Designing a nanobody against a Bacteroidota esterase

The target was an esterase from Bacteroidota, possibly a single domain of the full protein. Its site combined hydrophobic helical surfaces, an exposed stretch of strand and a loop carrying acidic residues.

Target sequence: MNALCQNTLVSHLGIKVTHLAEGEVLATMPVDDRTRQPMGFLHGGASLAFAETVASIGSLLITDLEAYDIFGTQVSGNHLRSVRSGEVYARASLLHKGRSSHLWDCTISDPRGKLIASIRVVITIVKKR

Starting nanobody: QVQLVESGGGSVQAGGSLRLSCAASGYTLTIIMIAWFRQAPGKGDERVAVIQLGTGSINYADSVKGRFTISQDNAKNTVYLQMNSLKPEDTALYYCASNTVYQPPGSYGNWGQGTQVTVSS

Modelled complex:
């Protein structure tokens, strides 16, 4: 049963994966009451959570999950444009696949391709006990 | 939504071989692992083989290592379990299960109905 996704931040934010391949993940997130800040714009924190989620999914695909756990350990972003409604689109691109960490570049764009946020994510790879 | 259908089960004498198929359909792009489980009469479920689709990483239960081979055909969204040198203790209902990116690793959210394998002495 997928109970974890039903009651997690990912499900509350409405994140949907649309492409999943080695080194590249595409996803969507709605801009609505779940993700807006009090002034009615997409919350910058929702954008960071979106990027971390998409990068983490990318690292799951390329990590031996029998031997390792993964964790997002750093998320740094620049919020460049506001948006009030519709959907935003994330593209995570793998920049570096290290033994103990993955570095992802994540861009968030509107439907016309305008850059909403530019975010860098570090995923740490930890051997299971 | 992912749906899994097994096929290829049947009866065989000890020392024989069978190939099981697990066909995935629906929203298959999110699948990260497919595993084969078996349930013998009076016993709990045993994961016999798993393949991680992105890395190609494969793991087997000790009870089948060297005799069973898991493989995939991405063009057909199908995972196979080749079972060689079959023994009577391999008799079980065999199922496949999938783990997607929406579940913790090792948590299987979609299960097939199963296909029976019977190995006689």
């Amino acid at each position: 049963m997928n109970a974890l996704c039903q009651n997690t931040l990912v499900s509350h934010l409405g994140i949907k994966v649309t492409h999943l391949a080695e080194g590249e993940v595409l996803a969507t997130m709605p801009v609505d009451d779940r993700t807006r800040q009090p002034m009615g714009f997409l919350h910058g924190g929702a954008s960071l959570a979106f990027a971390e989620t998409v990068a983490s999914i990318g690292s799951l695909l390329i990590t031996d999950l029998e031997a390792y756990d993964i964790f997002g350990t750093q998320v740094s972003g620049n919020h460049l444009r506001s948006v009030r409604s519709g959907e935003v689109y994330a593209r995570a691109s793998l920049l570096h696949k290290g033994r103990s960490s993955h570095l992802w570049d994540c861009t968030i764009s509107d439907p016309r391709g305008k850059l909403i946020a530019s975010i860098r994510v570090v995923i740490t790879i930890v051997k299971k006990r | 939504q992912v749906q899994l259908v097994e096929s290829g089960g049947g009866s065989v004498q000890a020392g024989g071989s069978l190939r099981l198929s697990c066909a995935a359909s629906g929203y298959t792009l999110t699948i990260i692992m497919i595993a084969w489980f078996r349930q013998a009469p009076g016993k709990g479920d045993e994961r016999v083989a798993v393949i991680q689709l992105g890395t190609g990483s494969i793991n087997y239960a000790d009870s089948v290592k060297g005799r069973f081979t898991i493989s995939q055909d991405n063009a057909k969204n199908t995972v196979y379990l080749q079972m060689n040198s079959l023994k009577p203790e391999d008799t079980a209902l065999y199922y496949c299960a999938s783990n997607t990116v929406y579940q913790p690793p090792g948590s299987y959210g979609n299960w097939g109905q199963g296909t029976q394998v019977t190995v006689s002495s």

Residues are numbered sequentially along each chain, without an antibody numbering scheme. Every structure and every effect on binding came from computer prediction, not measurement. Each step was compared with the parent, meaning the best design up to that point. Replacements were always in the binder, and the residues they touched belong to the target.

Step 1. Tyrosine was put in place of Gly54, a CDR2 residue that only grazed Leu61. With the parent as the baseline, predicted affinity rose, and the replacement was kept. Tyr54 packed against Leu20 and Leu61. Covering these leucines with a ring probably outweighed losses elsewhere, including the hydrogen bond from binder Tyr27 to the target's Val17 backbone.

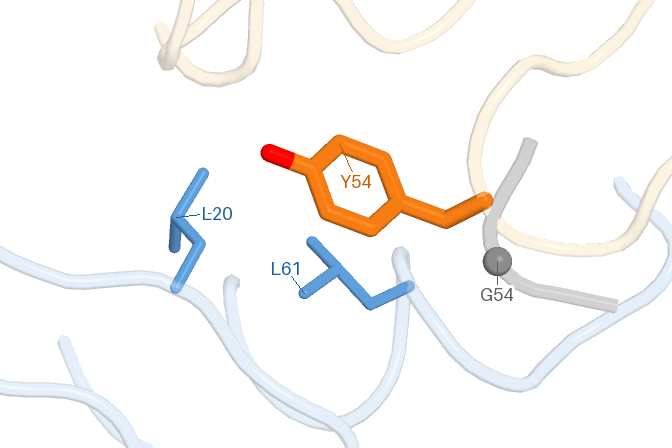
Tyrosine in place of Gly54 near Leu20 and Leu61, with the old residue gray, the new one orange and the target's residues blue. The close-ups each come from a single predicted structure, whose polar contacts are dashed; a bond that most other predictions lack is treated as absent in the text.

Step 2. Serine went in place of Gln52 in CDR2, which hydrogen-bonded to the backbone of Thr63 and Leu65 and packed on Leu65. Following this replacement, the target was predicted to be bound far worse than by the parent. No reliable complex emerged. Serine was probably too short to reach that backbone.

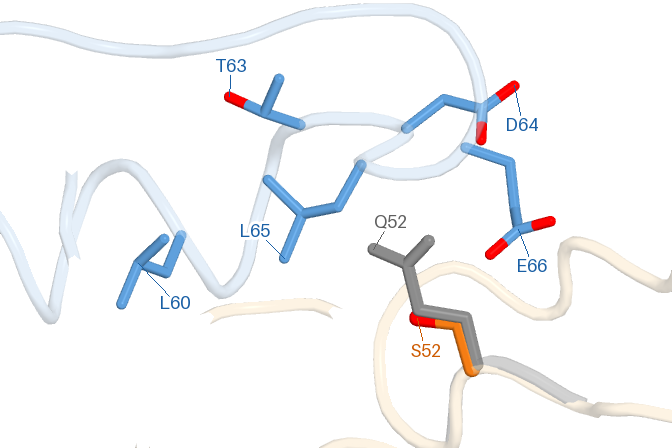
Serine in place of Gln52, with target Leu60 and Thr63 to Glu66.

Step 3. Asparagine was tried in place of Gln103, a CDR3 residue that brushed Cys5. Relative to the parent, this made a poorer predicted binder. Asn103 held no consistent contact, while binder Tyr102 lost its packing on Val17 and binder Pro105 left Leu65. The shorter side chain may have changed how the whole loop sat.

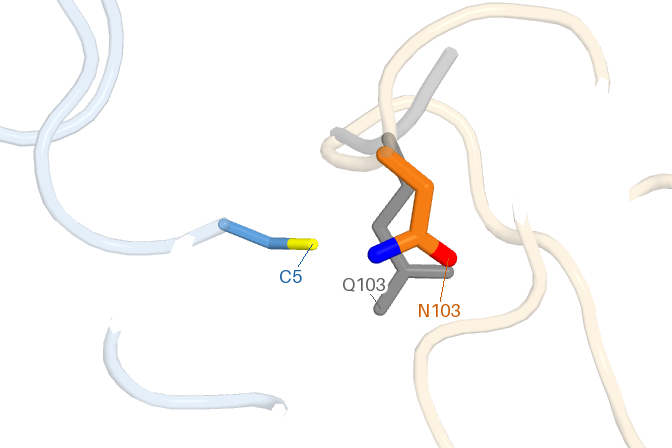
Asparagine in place of Gln103, with target Cys5.

Step 4. Phenylalanine went in place of Leu29 in CDR1, which in this parent packed on Leu20. The replacement made modelled binding stronger and was carried forward. Phe29 lay along Val17, Thr18, His19 and Leu20, so broader hydrophobic coverage of the strand was the likely gain.

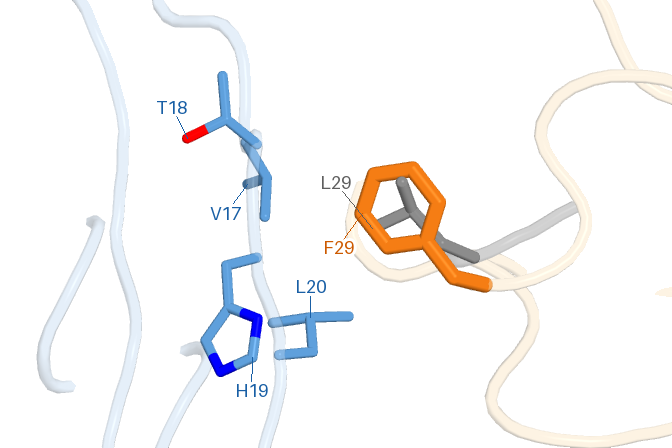
Phenylalanine in place of Leu29, with target Val17 to Leu20.

Step 5. Leucine went in place of Tyr54, and glycine in place of Tyr102 in CDR3. Tyr54 had packed on Leu20 and Leu61; Tyr102 had packed on Val10 and Val17 and hydrogen-bonded to the Val17 backbone. The pair seemed to hurt predicted binding severely. The variant could not be placed with confidence. Removing both rings presumably cost much buried surface, though neither could be blamed separately.

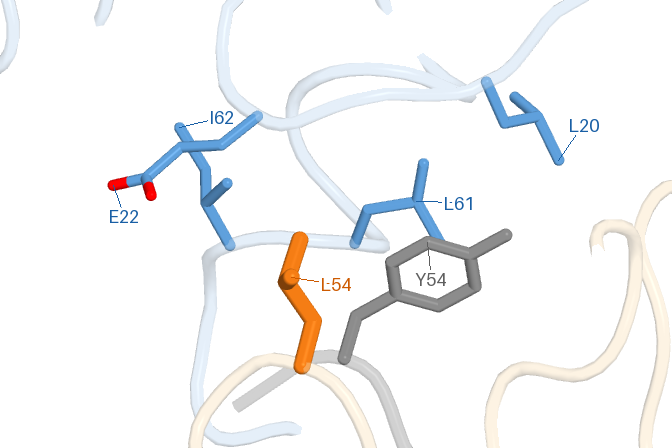
Leucine in place of Tyr54, with target Leu20, Glu22, Leu61 and Ile62.

Step 6. Asparagine was put in place of Gln52, the hydrogen-bonding partner of the Thr63 and Leu65 backbone. Against the parent's baseline, computed affinity fell sharply, and no dependable binding geometry was found. Asparagine keeps the amide but is one carbon shorter. Together with serine, it suggested that polarity was not enough without glutamine's reach.

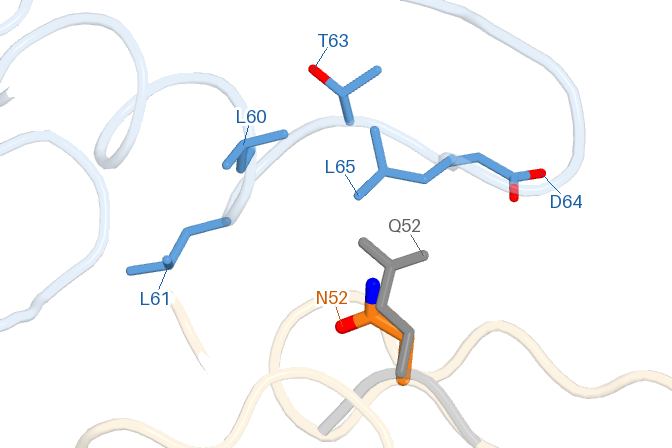
Asparagine in place of Gln52, with target Leu60, Leu61 and Thr63 to Leu65.

Step 7. Isoleucine went in place of Thr30 in CDR1, which grazed Leu20, and lysine in place of Thr55 in CDR2, which packed on Ile62. Following these replacements, the target was expected to be bound better than by the parent, and both were kept. Ile30 still only grazed Leu20, but Lys55 lay across Ile62, Thr63 and Asp64, and binder Gln52 regained a hydrogen bond to the Leu60 backbone. A long, positive side chain plausibly suited this acidic loop despite the like charge of target Lys97 nearby, although neither replacement was tested alone.

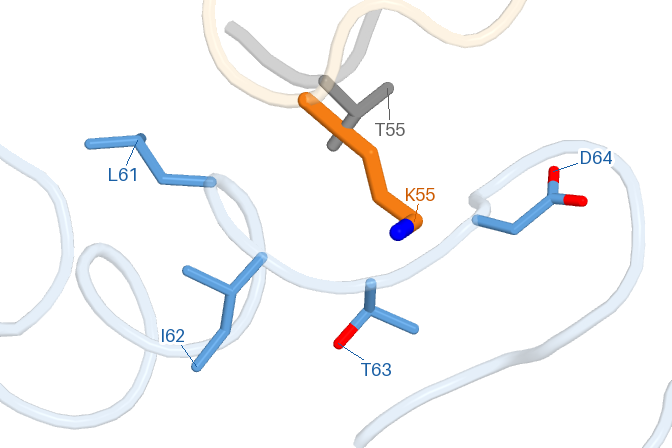
Lysine in place of Thr55, with target Leu61 to Asp64.

Step 8. Arginine went in place of Lys55, which covered Ile62 to Asp64, and glutamate in place of Tyr102, which now packed on Cys5, Val10 and Val17 and retained its hydrogen bond. Relative to the parent, the pair gave a poorer predicted binder. Arg55 preserved lysine's packing, whereas Glu102 made no lasting contact. A charge facing a hydrophobic patch was the likelier problem.

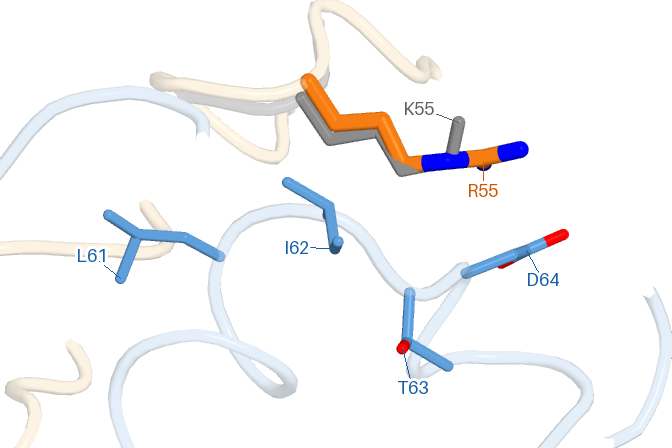
Arginine in place of Lys55, with target Leu61 to Asp64.

Step 9. Leucine returned in place of Phe29, which lay along Val17 to Leu20. This made predicted binding essentially no different, and the parent stayed. Leu29 now reached the same stretch, and binder Tyr27 recovered its hydrogen bond to Val17. Coverage of the strand apparently mattered more than the ring itself, and in this background leucine could supply it.

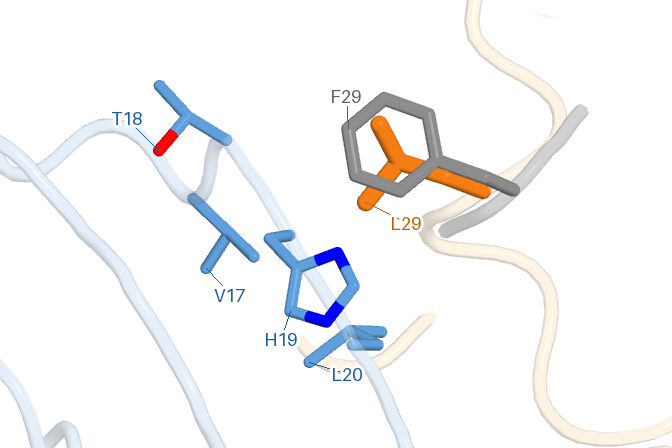
Leucine in place of Phe29, with target Val17 to Leu20.

Step 10. Lysine went in place of Tyr54, which covered Leu20 and Leu61, and leucine in place of Tyr102, which sat on Cys5, Val10 and Val17. Together they appeared to harm modelled binding greatly. Lys54 packed only on Leu61, while Leu102 merely brushed the patch and lacked the hydrogen bond. Each substitute seemed to fill its site less well than tyrosine, but their shares of the loss were unknown.

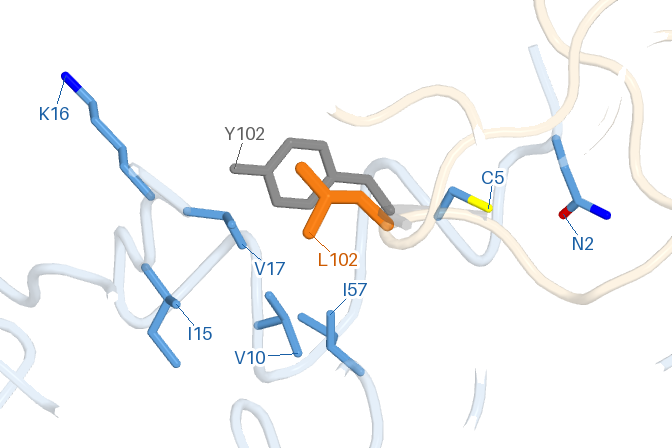
Leucine in place of Tyr102, with target residues including Cys5, Val10, Val17 and Ile57.

Step 11. Proline went in place of Lys55, which spanned Ile62 to Asp64, and glycine in place of Gln103, which brushed Cys5. With the parent as the baseline, predicted affinity dropped steeply. Pro55 only grazed Leu61, binder Tyr54 came off Leu20, and Gly103 still brushed Cys5. Proline may have distorted CDR2, though glycine could also have loosened CDR3.

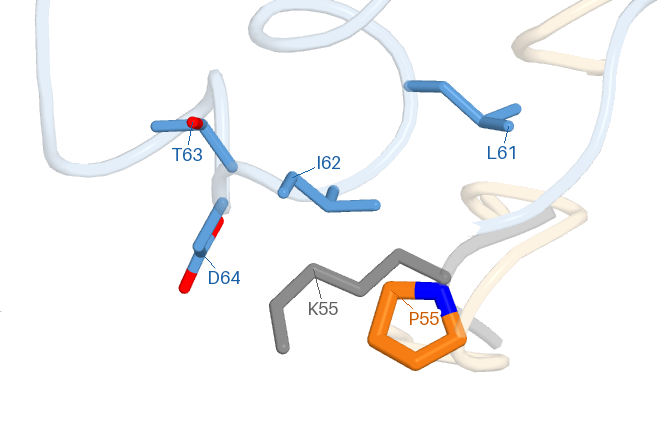
Proline in place of Lys55, with target Leu61 to Asp64.

Step 12. Tyrosine was tried in place of Gln103, at the edge of Cys5. Following this replacement, the target was predicted to be bound about as well as by the parent, which was retained. Tyr103 packed on Cys5, and binder Pro105 gained contact with Leu60. The position evidently had room for a ring, but the added packing brought no clear benefit.

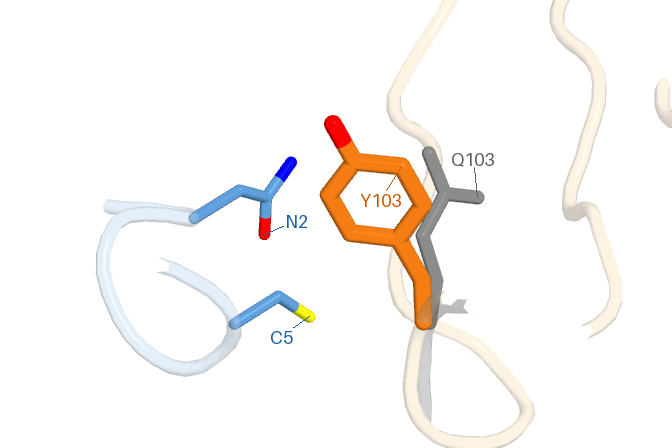
Tyrosine in place of Gln103, with target Asn2 and Cys5.

Step 13. Glutamate went in place of Tyr102, the partner of Cys5, Val10 and Val17, and alanine in place of Ser107 in CDR3, which grazed Leu4. Relative to the parent, the variant was a poorer binder in the prediction. Neither new residue held a stable contact. Since Glu102 had also accompanied the decline in step 8, losing the tyrosine was the more probable cause.

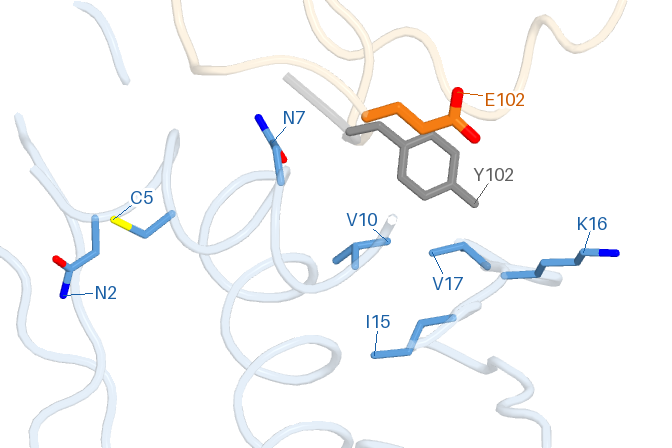
Glutamate in place of Tyr102, with target residues including Cys5, Val10 and Val17.

Step 14. Valine was put in place of Gly109, a CDR3 residue that lightly touched Asn2. It made no real difference to computed binding and was not adopted. Val109 found no regular partner, suggesting that this position lay outside the working interface.

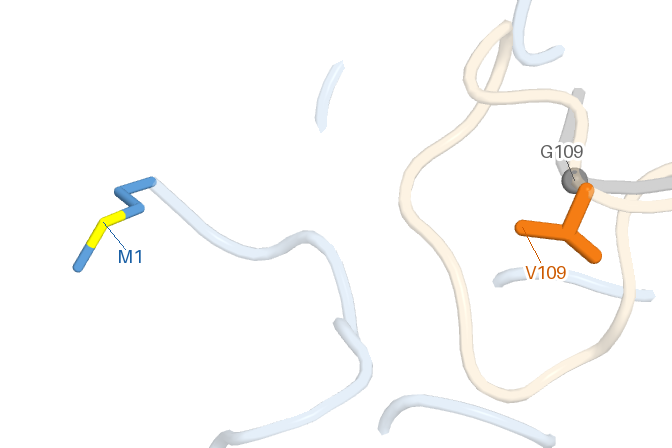
Valine in place of Gly109, with target Met1.

Step 15. Proline went in place of Phe29, which covered Val17 to Leu20, and leucine in place of Tyr102, which packed on Cys5, Val10 and Val17. The combination seemed to hurt predicted binding. Pro29 only skimmed Leu20, and Leu102 only skimmed Val10 and Ile57. Both had let go of Val17, so a weaker hold on the strand was a reasonable explanation.

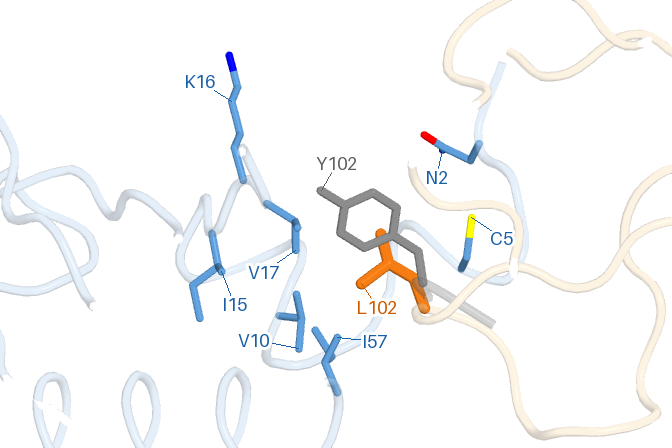
Leucine in place of Tyr102, with target residues including Val10, Val17 and Ile57.

Step 16. Aspartate was tried in place of Asn59 in CDR2, which packed on Glu66. Against the parent's baseline, predicted affinity fell drastically. No trustworthy complex was obtained. Aspartate is nearly the same shape as asparagine, so repulsion from Glu66 was the likely cause, perhaps also disturbing that residue's salt bridge with binder Arg47.

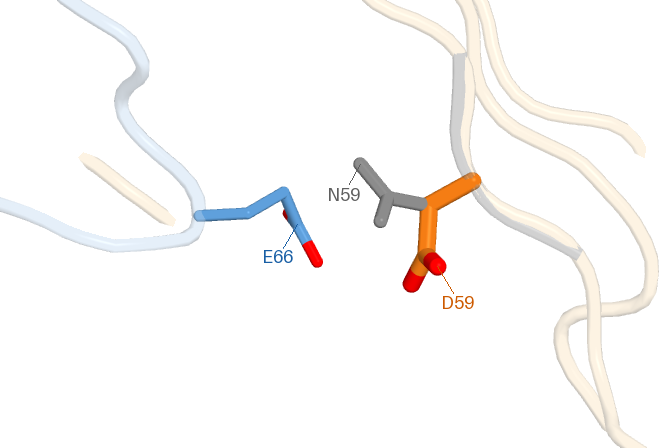
Aspartate in place of Asn59 near target Glu66, with the variant laid onto the parent's pose.

Step 17. Threonine went in place of Ser107, which grazed Leu4. Following this replacement, the target was expected to be bound about as well as by the parent, which remained unchanged. Thr107 likewise grazed Leu4, and its extra methyl group apparently added little at this rim position.

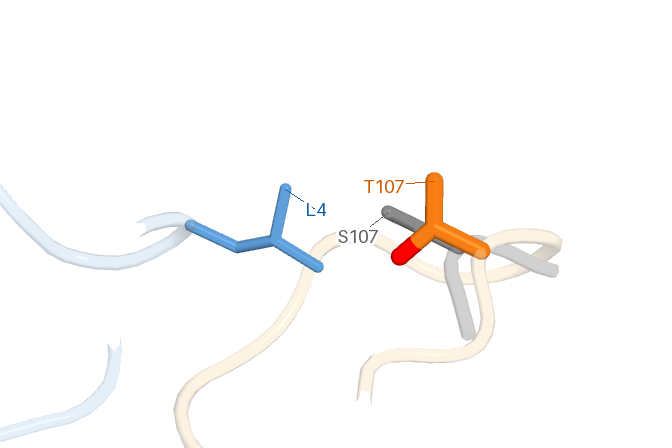
Threonine in place of Ser107, with target Leu4.

The best design overall came from step 7 and carried Phe29, Ile30, Tyr54 and Lys55. It had a confidently modelled interface and was predicted to bind far better than the starting nanobody.

Final sequence: QVQLVESGGGSVQAGGSLRLSCAASGYTFIIIMIAWFRQAPGKGDERVAVIQLYKGSINYADSVKGRFTISQDNAKNTVYLQMNSLKPEDTALYYCASNTVYQPPGSYGNWGQGTQVTVSS

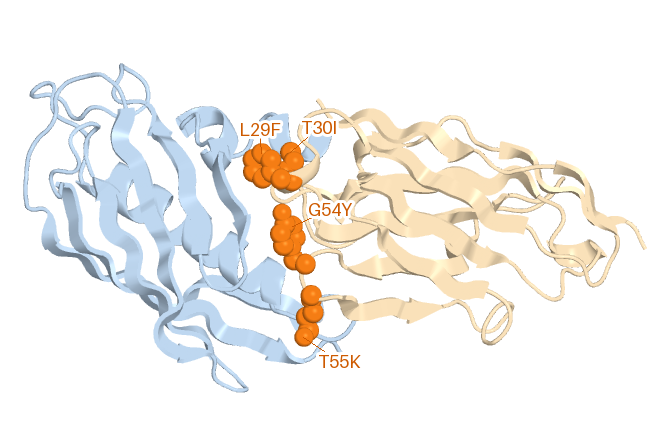
The final complex, with the target pale blue, the binder pale orange and the side chains that differ from the start as orange spheres.

For this target, the predictions favored large hydrophobic side chains over the strand and adjoining helices: phenylalanine or leucine at binder position 29 along Val17 to Leu20, and tyrosine at 54 over Leu20 and Leu61. They also favored tyrosine at 102, packing on Cys5, Val10 and Val17 and hydrogen-bonding to the strand, although it was never replaced alone.

At the acidic loop, they favored the full length of binder Gln52 for backbone hydrogen bonds, a neutral Asn59 beside the salt bridge from framework Arg47 to target Glu66, and probably a long, positive side chain at 55. Binder positions 107 and 109 appeared peripheral, and 103 accepted glutamine or tyrosine. The predictions argued against shortening the side chain at 52 or 103 and against negative charge near Glu66. Less certainly, because these came in pairs, they disfavored proline at 29 or 55 and giving up either tyrosine.